# Reading an interface: a binder for a YfbM family protein

The target is a YfbM family protein from Undibacterium, and the binder is a small helical protein.

Target sequence: MGMSCFYLTLTQEKLDELKQHPGQVRQFIFAKNGGNDEAELFDLEKAWHGIQYLLNGATFGGDEPLGWAVFGDQEVSDDLGNGPARCLTAPQVAAVSAALQEMPASALAQRFDAAKMEKAQVYPEGMWITDGVQALNYLLEHYSHLQNFYANAAAHGKAVICFIS

Starting binder sequence: RRRRRRLLRFRIILLLRFLADDLKKSGNYEEYEEVRGFLKSFTSSGDTISIEAFAKFLRKIRNSVKDGELEEMFEQLKEDIRDFRRSQ

The predicted pose of the binder on its target:
């Protein structure tokens, strides 16, 4: 149980359409496999807040483009229960991908500090102290998957919608 | 390999969370707590169980849903469950 962060690729044209009709975002996210032809659904599981903290030094935000990597940029929907969905345009996705490729997992490992992460209330609370190096390895594994997700999306000129559920 | 089961389970969880949010926003707190309780139980059960439990729960709460969007999602999910059962 818990909150996961999900990412869904889409064409820039579809993103533009959804921005004009934010009430349709729930149906788009719910659609079976996002359409087998264009969308990829990626589940970052519970690593999202830890990765955000290690990438940006804060529990939210950060310098562009890394500050967009975990939570996206512009809100694109109404509240879905754990906040609105957010989006990245295809150019923003390309920028995030390039920035992630310049940030190796070893740099994140050097930033890991369980006590600081607990004090900052990084979700899931307690995991950082309790699991120690296992928590770090969990973050690094999912960070590699996140890098691959953005690289693939950028290579196909895709935009992204992300949301917590 | 059960990609279809995992995708179906994900869509069930997503629909239940949308429903819970709508019920909370509309002030239907008793129904909200029922959905939350089922969602907690459903997500704790792992990958292989509870599609029948969900189908029963869906019938119980179907008349409480007032959002046409959610009704459309419920109908799509009913079709997916039927198709999943046929593929078993």
């Amino acid at each position: 149980m818990g909150m996961s962060c999900f990412y869904l690729t889409l064409t820039q044209e579809k993103l533009d359409e959804l921005k004009q009709h934010p009430g349709q975002v729930r149906q788009f996210i719910f659609a079976k496999n996002g359409g087998n032809d264009e969308a990829e659904l990626f589940d970052l599981e519970k690593a999202w807040h830890g990765i955000q903290y290690l990438l940006n030094g804060a529990t939210f935000g950060g310098d562009e483009p890394l500050g967009w990597a975990v939570f996206g940029d512009q809100e694109v929907s109404d509240d879905l229960g754990n906040g609105p969905a957010r989006c990245l345009t295809a150019p923003q996705v390309a920028a995030v991908s390039a920035a992630l490729q310049e940030m190796p997992a070893s740099a994140l490992a050097q930033r890991f500090d369980a006590a600081k992460m607990e004090k900052a209330q990084v979700y899931p609370e307690g995991m950082w102290i309790t699991d120690g190096v296992q928590a770090l390895n969990y973050l690094l594994e999912h960070y590699s998957h996140l890098q691959n997700f953005y690289a693939n999306a950028a290579a196909h000129g895709k935009a992204v919608i992300c949301f917590i559920s | 390999r059960r990609r279809r089961r995992r995708l179906l389970r994900f869509r069930i969880i997503l629909l239940l969370r949308f429903l819970a949010d709508d019920l909370k926003k509309s002030g239907n707190y008793e129904e909200y707590e029922e959905v939350r309780g089922f969602l907690k139980s459903f997500t704790s059960s792992g990958d292989t169980i509870s599609i029948e439990a969900f189908a029963k729960f869906l019938r119980k709460i179907r008349n409480s849903v007032k959002d046409g969007e959610l009704e459309e999602m419920f109908e799509q999910l009913k079709e997916d469950i039927r198709d999943f059962r046929r593929s078993q």

The target site combines greasy and charged surface. F6, L41, F42 and F163 lie on strands, and I29 and F30 on a helix. Around them sit basic R26 and K32 and acidic E40, D43 and E45, while the M1–G2 end and the L80–G81 loop line the edges. The binder approaches mainly with helix 1, helped by helix 4 and the loop before it.

All structures and outcomes here come from computation, with interface scores standing in for experiment; nothing has been measured. Each candidate is compared with the template, the best design so far. Try answering each question before reading on.

## 1. E69R

What happens when E69, in the binder loop before helix 4, has its charge reversed by E69R?

The mutation is predicted to be strongly damaging, and the template stays as it was. E69 forms a salt bridge with target R26, lies against R26 and Q27, and hydrogen-bonds to the backbone of Q27. The candidate has no reliably modelled placement, so R69's own contacts cannot be read. A likely reason is charge: arginine would put a second positive group beside R26.

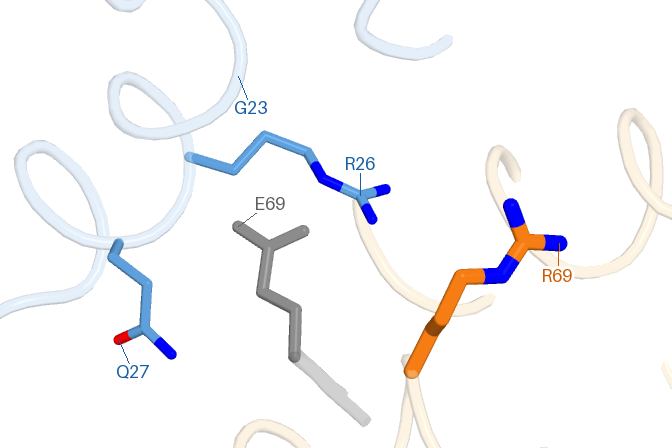
E69R on the binder, with the variant laid onto the earlier design's pose: old side chain gray, new one orange, and target residues G23, R26 and Q27 blue. These views use one predicted model apiece and draw its polar contacts as dashes; the discussion ignores those that don't recur across predictions.

## 2. I13K + D21Q

Can two helix 1 positions take new polar character, through I13K + D21Q?

Together they are predicted to be advantageous, and both enter the template. Position 13 has no steady target contact before or after. D21 rests on target G81 but sits close to D79, another acid; Q21 keeps the G81 contact without the negative charge. Relief of that repulsion may help, though the pair is not separated.

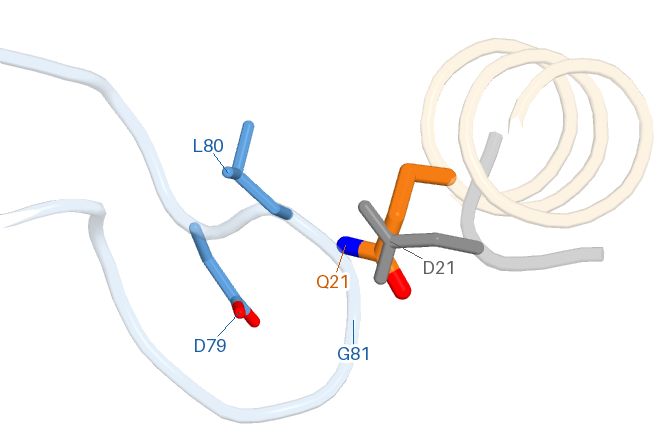
D21Q on the binder, near target residues D79, L80 and G81.

## 3. K25A + E69H

What if K25, in helix 1, is trimmed and the loop acid is replaced, as K25A + E69H?

This candidate is predicted to be damaging, so neither mutation is kept. K25 loses its salt bridge with target D78, and E69 loses both its contact and its salt bridge with R26; A25 and H69 have no steady target contact. The binder also shifts, gaining a K13 salt bridge with D43 but losing R11's contact with F30. The lost charge pairs plausibly matter, but the two mutations cannot be judged apart.

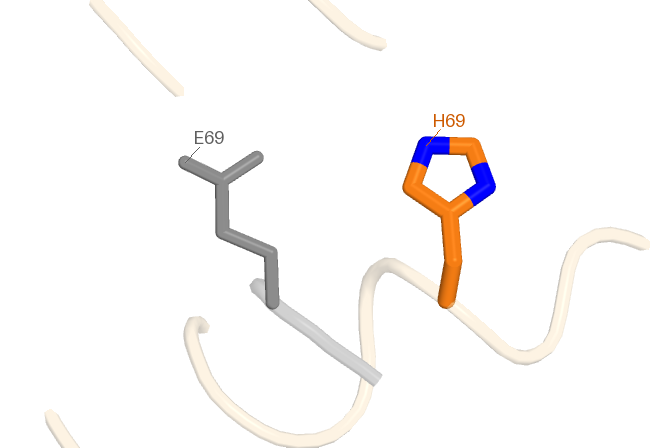
E69H, with the old binder laid onto the new pose; no target residue is close enough to be drawn.

## 4. F10Y + L14F + M73L

Does reshaping three greasy side chains, two on helix 1 and one on helix 4, suit the site: F10Y + L14F + M73L?

The trio is predicted to be strongly damaging, and the template is unchanged. There, F10 touches target F6, N33 and F163, L14 touches F30, and M73 covers R26, Q27 and F30. The model gives no dependable pose for the replacements. Added bulk at 14 or a polar hydroxyl at 10 might fit poorly, but nothing here singles out a culprit.

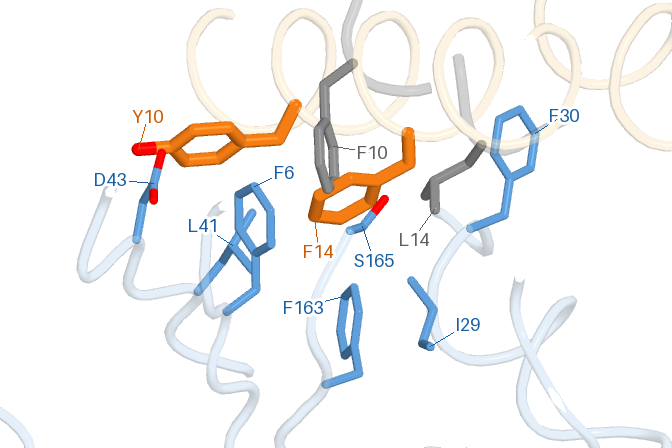
L14F and F10Y on the binder, near target residues F6, I29, F30, L41, D43, F163 and S165.

## 5. E69I + L70F

Could the loop work with greasy side chains instead, through E69I + L70F?

The pair is predicted to be strongly damaging, and the template stands. E69 contacts target R26 and pairs with its charge, while L70 only grazes the same residue. The new placement is too uncertain to read. Isoleucine cannot form a salt bridge, which is a reasonable explanation, although L70F may share the blame.

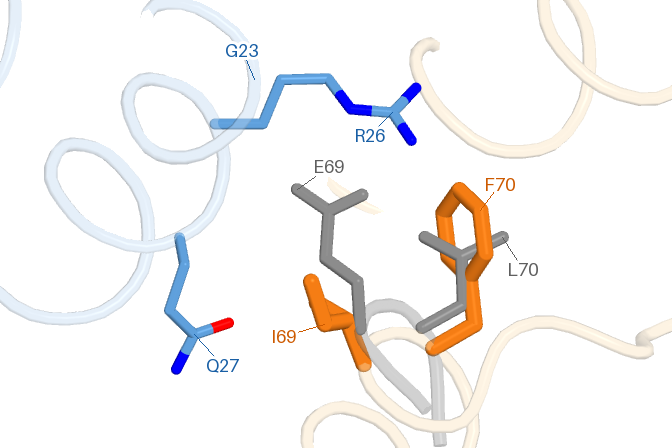
E69I and L70F, with the variant laid onto the earlier design's pose, near target residues G23, R26 and Q27.

## 6. R3H + S50D + Q76D

What do R3H, near the start of helix 1, S50D, in a loop, and Q76D, on helix 4, do together?

The combination is predicted to be advantageous, and all three mutations join the template. Positions 3 and 50 have no steady target contact before or after, and position 76 rests on target F30 both times. Elsewhere, L15 gains contact with F30 and D80 gains a salt bridge with K32, while E69 loses some contact with R26. The direct contacts do not explain the gain or show which mutation matters.

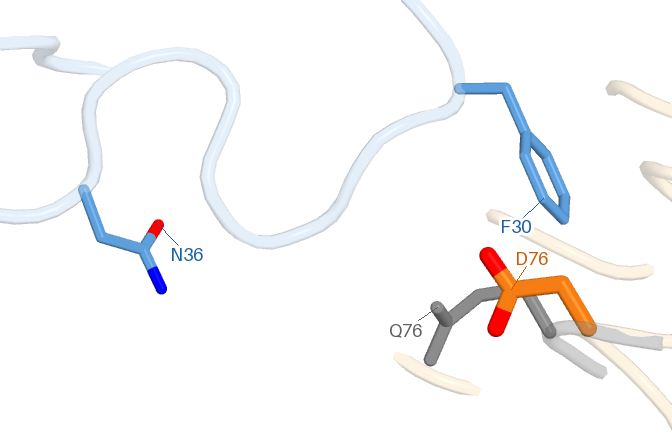
Q76D on the binder, near target residues F30 and N36.

## 7. L39A + K40D + M73F

How does the template respond to L39A + K40D on helix 2 and M73F on helix 4?

These mutations are predicted to be strongly damaging as a group, and none is carried forward. L39 and K40 have no steady target contact; M73 lies against target R26, Q27 and F30. The candidate's pose is not trustworthy, so its contacts offer no explanation, and the failure cannot be pinned on F73.

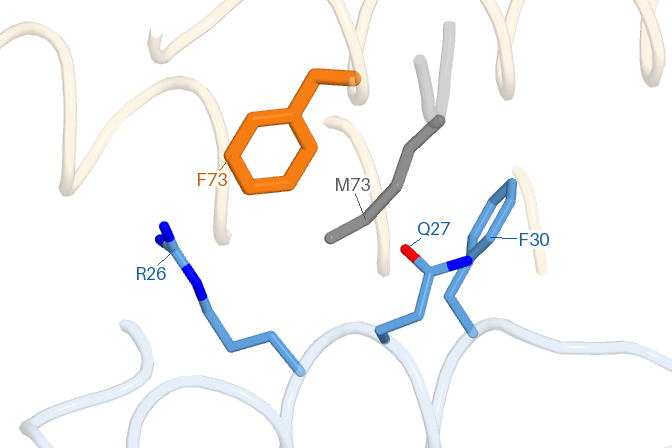
M73F, with the variant laid onto the earlier design's pose, near target residues R26, Q27 and F30.

## 8. L7Q + L14I + A20L

Will helix 1 accept L7Q + L14I + A20L?

The trio is predicted to be tolerated, with no real change, and the template remains in place. Q7 rests on target K32 and hydrogen-bonds to N33, where L7 made only slight contact. At 14, the contact with I29 stays while F30 is exchanged for F163. Position 20 has no steady contact either way. F18 also trades L80 for I29, so gains and losses may roughly cancel.

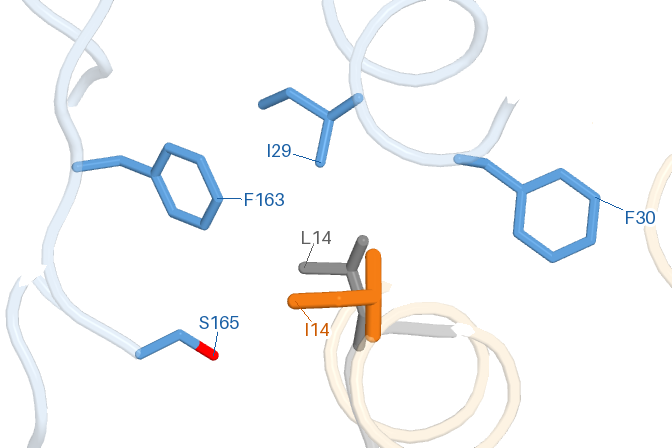
L14I on the binder, near target residues I29, F30, F163 and S165.

## 9. F10I + L14I

What if both greasy helix 1 positions become isoleucine, F10I + L14I?

The pair is predicted to be advantageous, and both mutations enter the template. F10 touches target F6, L41 and F163; I10 touches F6, L41, F42 and D43. Position 14 moves from I29 and F30 to F6, I29 and F163. The binder shifts, and R6 gains a salt bridge with E40 and a hydrogen bond to the backbone of L41. The smaller side chain at 10 may allow a closer fit, but the two changes arrive together.

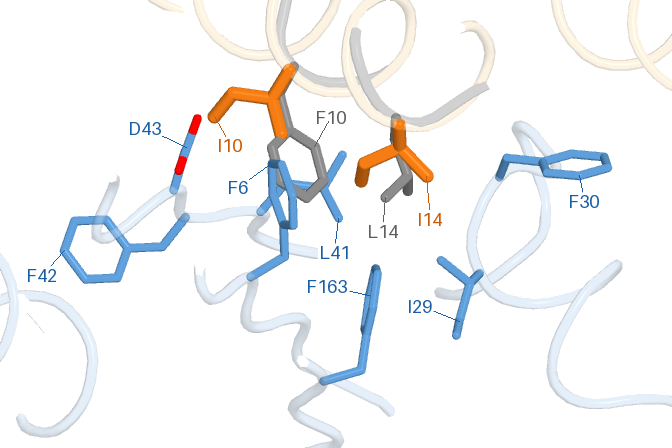
F10I and L14I, with the old binder laid onto the new pose, near target residues F6, I29, F30, L41, F42, D43 and F163.

## 10. D76M

Should helix 4 present an acid or a greasy side chain at position 76, as tested by D76M?

Methionine is predicted to be advantageous here, and it becomes part of the template. D76 makes only glancing contact with the target around F30, whereas M76 rests firmly on that ring. As a single mutation, this credits the change itself: a flexible, greasy side chain plausibly suits F30 better than a charged one. The gain comes despite lost contacts elsewhere, including I14 with I29.

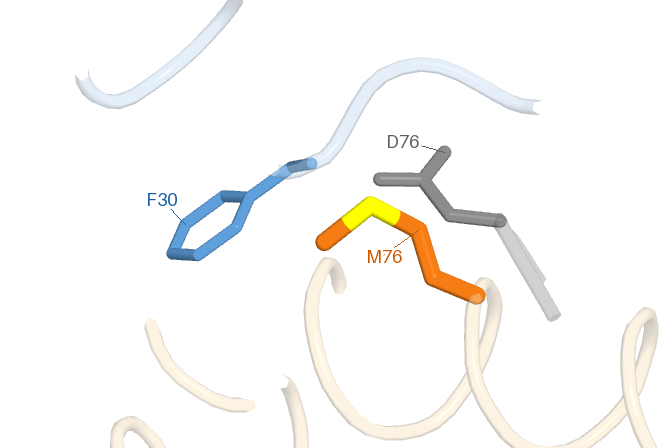
D76M, with the old binder laid onto the new pose, near target residue F30.

## 11. R17L + Q21F

Can two polar helix 1 residues turn greasy, through R17L + Q21F?

This candidate is predicted to be strongly damaging, and the template is kept. R17 touches target M1, F6 and S165 and hydrogen-bonds to S4 and to the backbone of G2 and S165; L17 retains only the S165 contact. Q21 gives up a hydrogen bond to the backbone of L80, while F21 lies against L80 and G81. Lost hydrogen bonding is the likely cost, with the shares unknown.

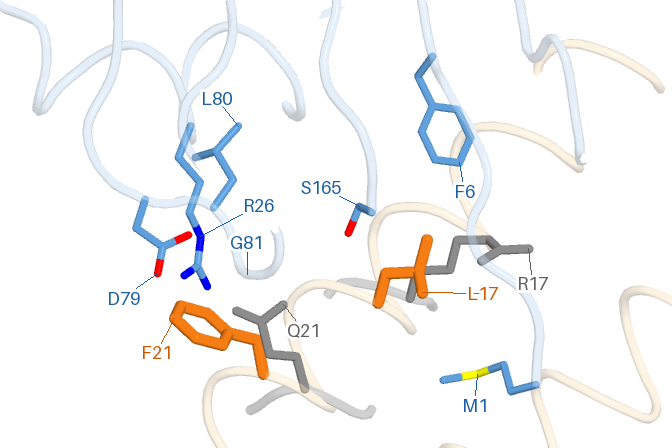
R17L and Q21F on the binder, near target residues M1, F6, R26, D79, L80, G81 and S165.

## 12. K40E

What does a charge reversal on helix 2, K40E, do?

Alone, it is predicted to be tolerated, leaving the outcome about the same and the template unaltered. K40 only skims target M1, while E40 on the binder hydrogen-bonds to the backbone of M1. Meanwhile, binder D80 loses its salt bridge with target K32. One gain and one loss may offset each other.

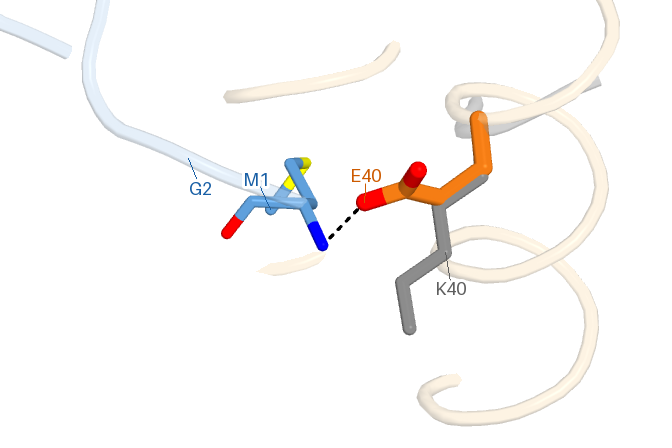
K40E on the binder, near target residues M1 and G2.

## 13. I10Q + R17H

How much do helix 1 positions 10 and 17 depend on their present chemistry, as probed by I10Q + R17H?

The pair is predicted to be strongly damaging, and the template does not change. I10 covers target F6, L41, F42 and D43, while R17 holds M1, F6 and S165 and hydrogen-bonds to S4 and to the backbone of G2 and S165. No believable new pose emerges. Polar glutamine plausibly suits the greasy patch poorly, but R17H could be equally responsible.

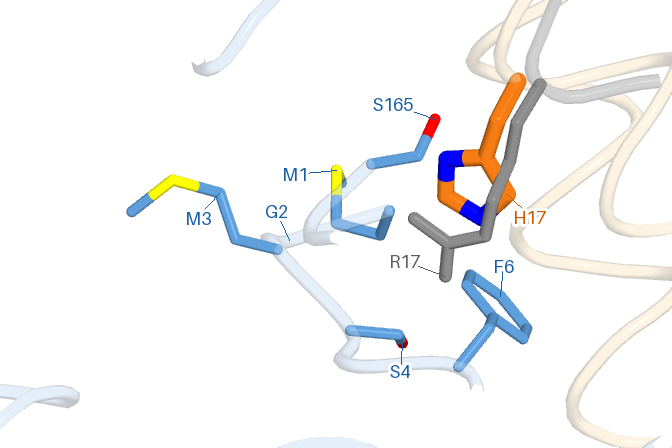
R17H on the binder, near target residues M1, G2, M3, S4, F6 and S165.

## 14. R11Y + R36S + K40R

Can R11Y on helix 1 combine with R36S + K40R on helix 2?

The combination is predicted to be strongly damaging, and the template keeps its arginines at 11 and 36. R11 hydrogen-bonds to the backbone of target F30 and A31 and lies along K32; Y11 bonds instead to the backbone of K32 and touches K32 and L41. S36 makes less contact with M1 than R36, while position 40 hardly differs. Serine's smaller size may contribute, but the set is not separated.

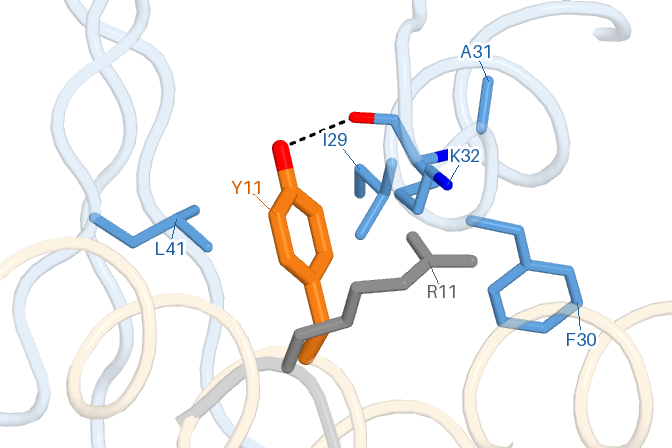
R11Y on the binder, near target residues I29, F30, A31, K32 and L41.

## 15. K13V + I14V + D22T

What follows when helix 1 carries K13V + I14V + D22T?

The trio is predicted to be strongly damaging, and none of it is kept. K13 loses its salt bridge with target D43 and most of its contact with F6. V14 still meets F6 and F163, as I14 does. D22's salt bridge with R26 becomes a hydrogen bond from T22. Loss of charge pairing is a sensible inference, though not an isolated cause.

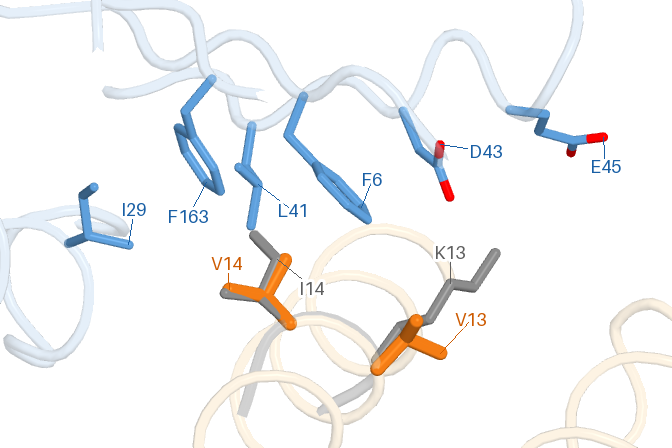
I14V and K13V on the binder, near target residues F6, I29, L41, D43, E45 and F163.

## 16. L7V + Q21N

Do slightly smaller side chains work on helix 1, with L7V + Q21N?

They are predicted to be tolerated, with little overall change, so the template stays put. V7 still touches target L41, and N21 still hydrogen-bonds to the backbone of L80. F18 gains contact with R26. Keeping similar chemistry at both positions fits the neutral result.

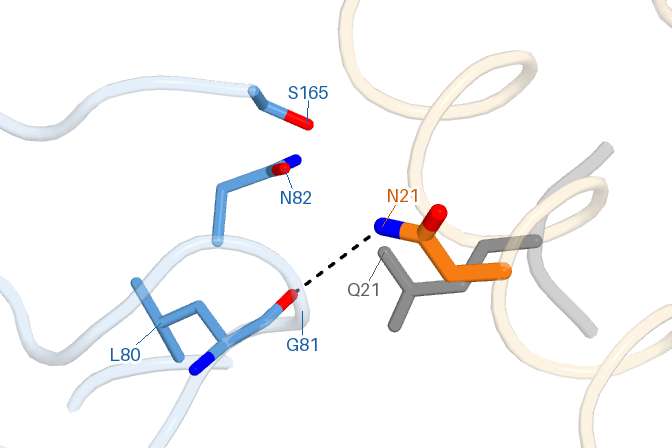
Q21N on the binder, near target residues L80, G81, N82 and S165.

## 17. I14F + F18I

Can an aromatic ring move along helix 1, by I14F + F18I?

The exchange is predicted to be strongly damaging, and the template is retained. I14 touches target F6 and F163, while F18 reaches F30, L80 and F163. The candidate's placement is unreliable, hiding any new contacts. A mismatch in size at either position is possible, but the pair does not say which.

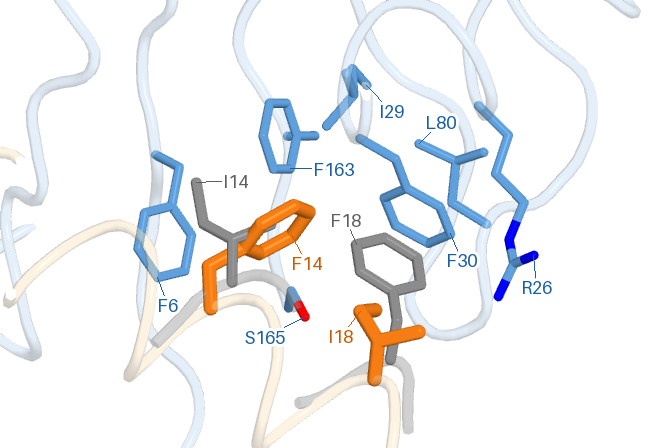
I14F and F18I on the binder, near target residues F6, R26, I29, F30, L80, F163 and S165.

## 18. L7Q + M73F

What happens with L7Q on helix 1 and M73F on helix 4?

The pair is predicted to be advantageous, and both mutations enter the template. L7 touches only target L41; Q7 keeps that contact, adds E40, and hydrogen-bonds to E40 and to the backbone of L41. Position 73 rests on F30 before and after. The new polar contacts are a plausible source of the gain, but M73F could also contribute.

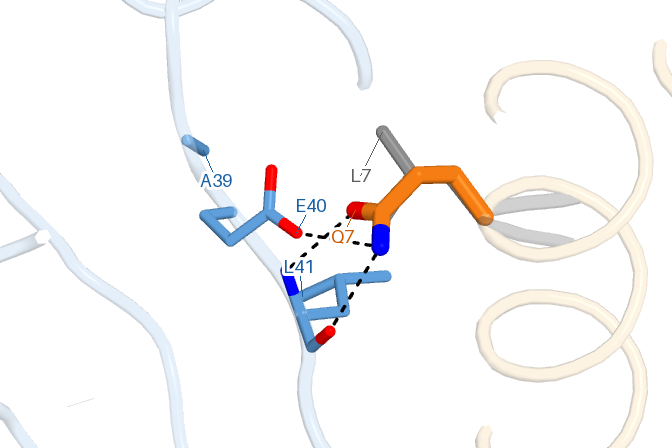
L7Q on the binder, near target residues A39, E40 and L41.

## What this target wants from a binder

The last template is the overall best, and is predicted to be far better than the starting design.

Final binder sequence: RRHRRRQLRIRIKILLRFLAQDLKKSGNYEEYEEVRGFLKSFTSSGDTIDIEAFAKFLRKIRNSVKDGELEEFFEMLKEDIRDFRRSQ

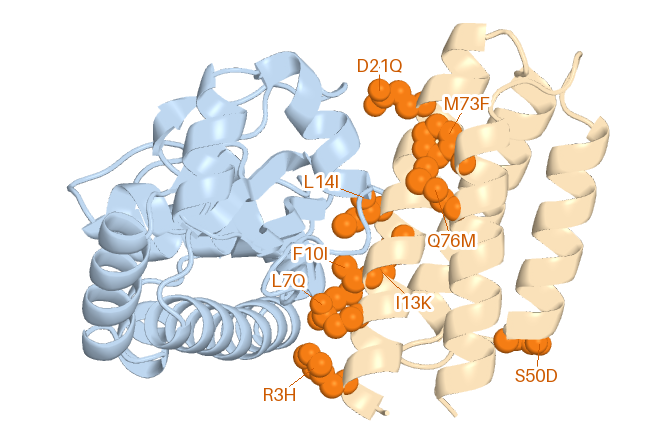
The whole final complex, with the target pale blue, the binder pale orange, and side chains that differ from the start shown as orange spheres.

The predictions favor a helix 1 that is greasy in the middle and polar around it. At 10 and 14, isoleucine suits the patch around F6 and F163; tyrosine and glutamine at 10, and phenylalanine and valine at 14, appear only in failed combinations. F18 is best kept, though its one replacement came with I14F.

Around that core, keep R17 for the M1–S4 edge and S165, R11 for the F30–A31 backbone, K13 for D43 and D22 for R26. Their replacements all fail, but always in company. Position 21 favors a neutral polar side chain that can reach the L80 backbone, and glutamine at 7 can serve E40 and L41.

On helix 4, M76 has the clearest support for covering F30. F73 also works there, despite failing in an earlier combination, and D80 pairs with K32. An acid at 69 suited R26 in the early templates, and reversing its charge alone was strongly damaging, yet E69 makes no steady contact in the final model.

Above all, avoid placing positive charge beside R26, negative charge beside D79, or greasy side chains where hydrogen bonds hold the edge.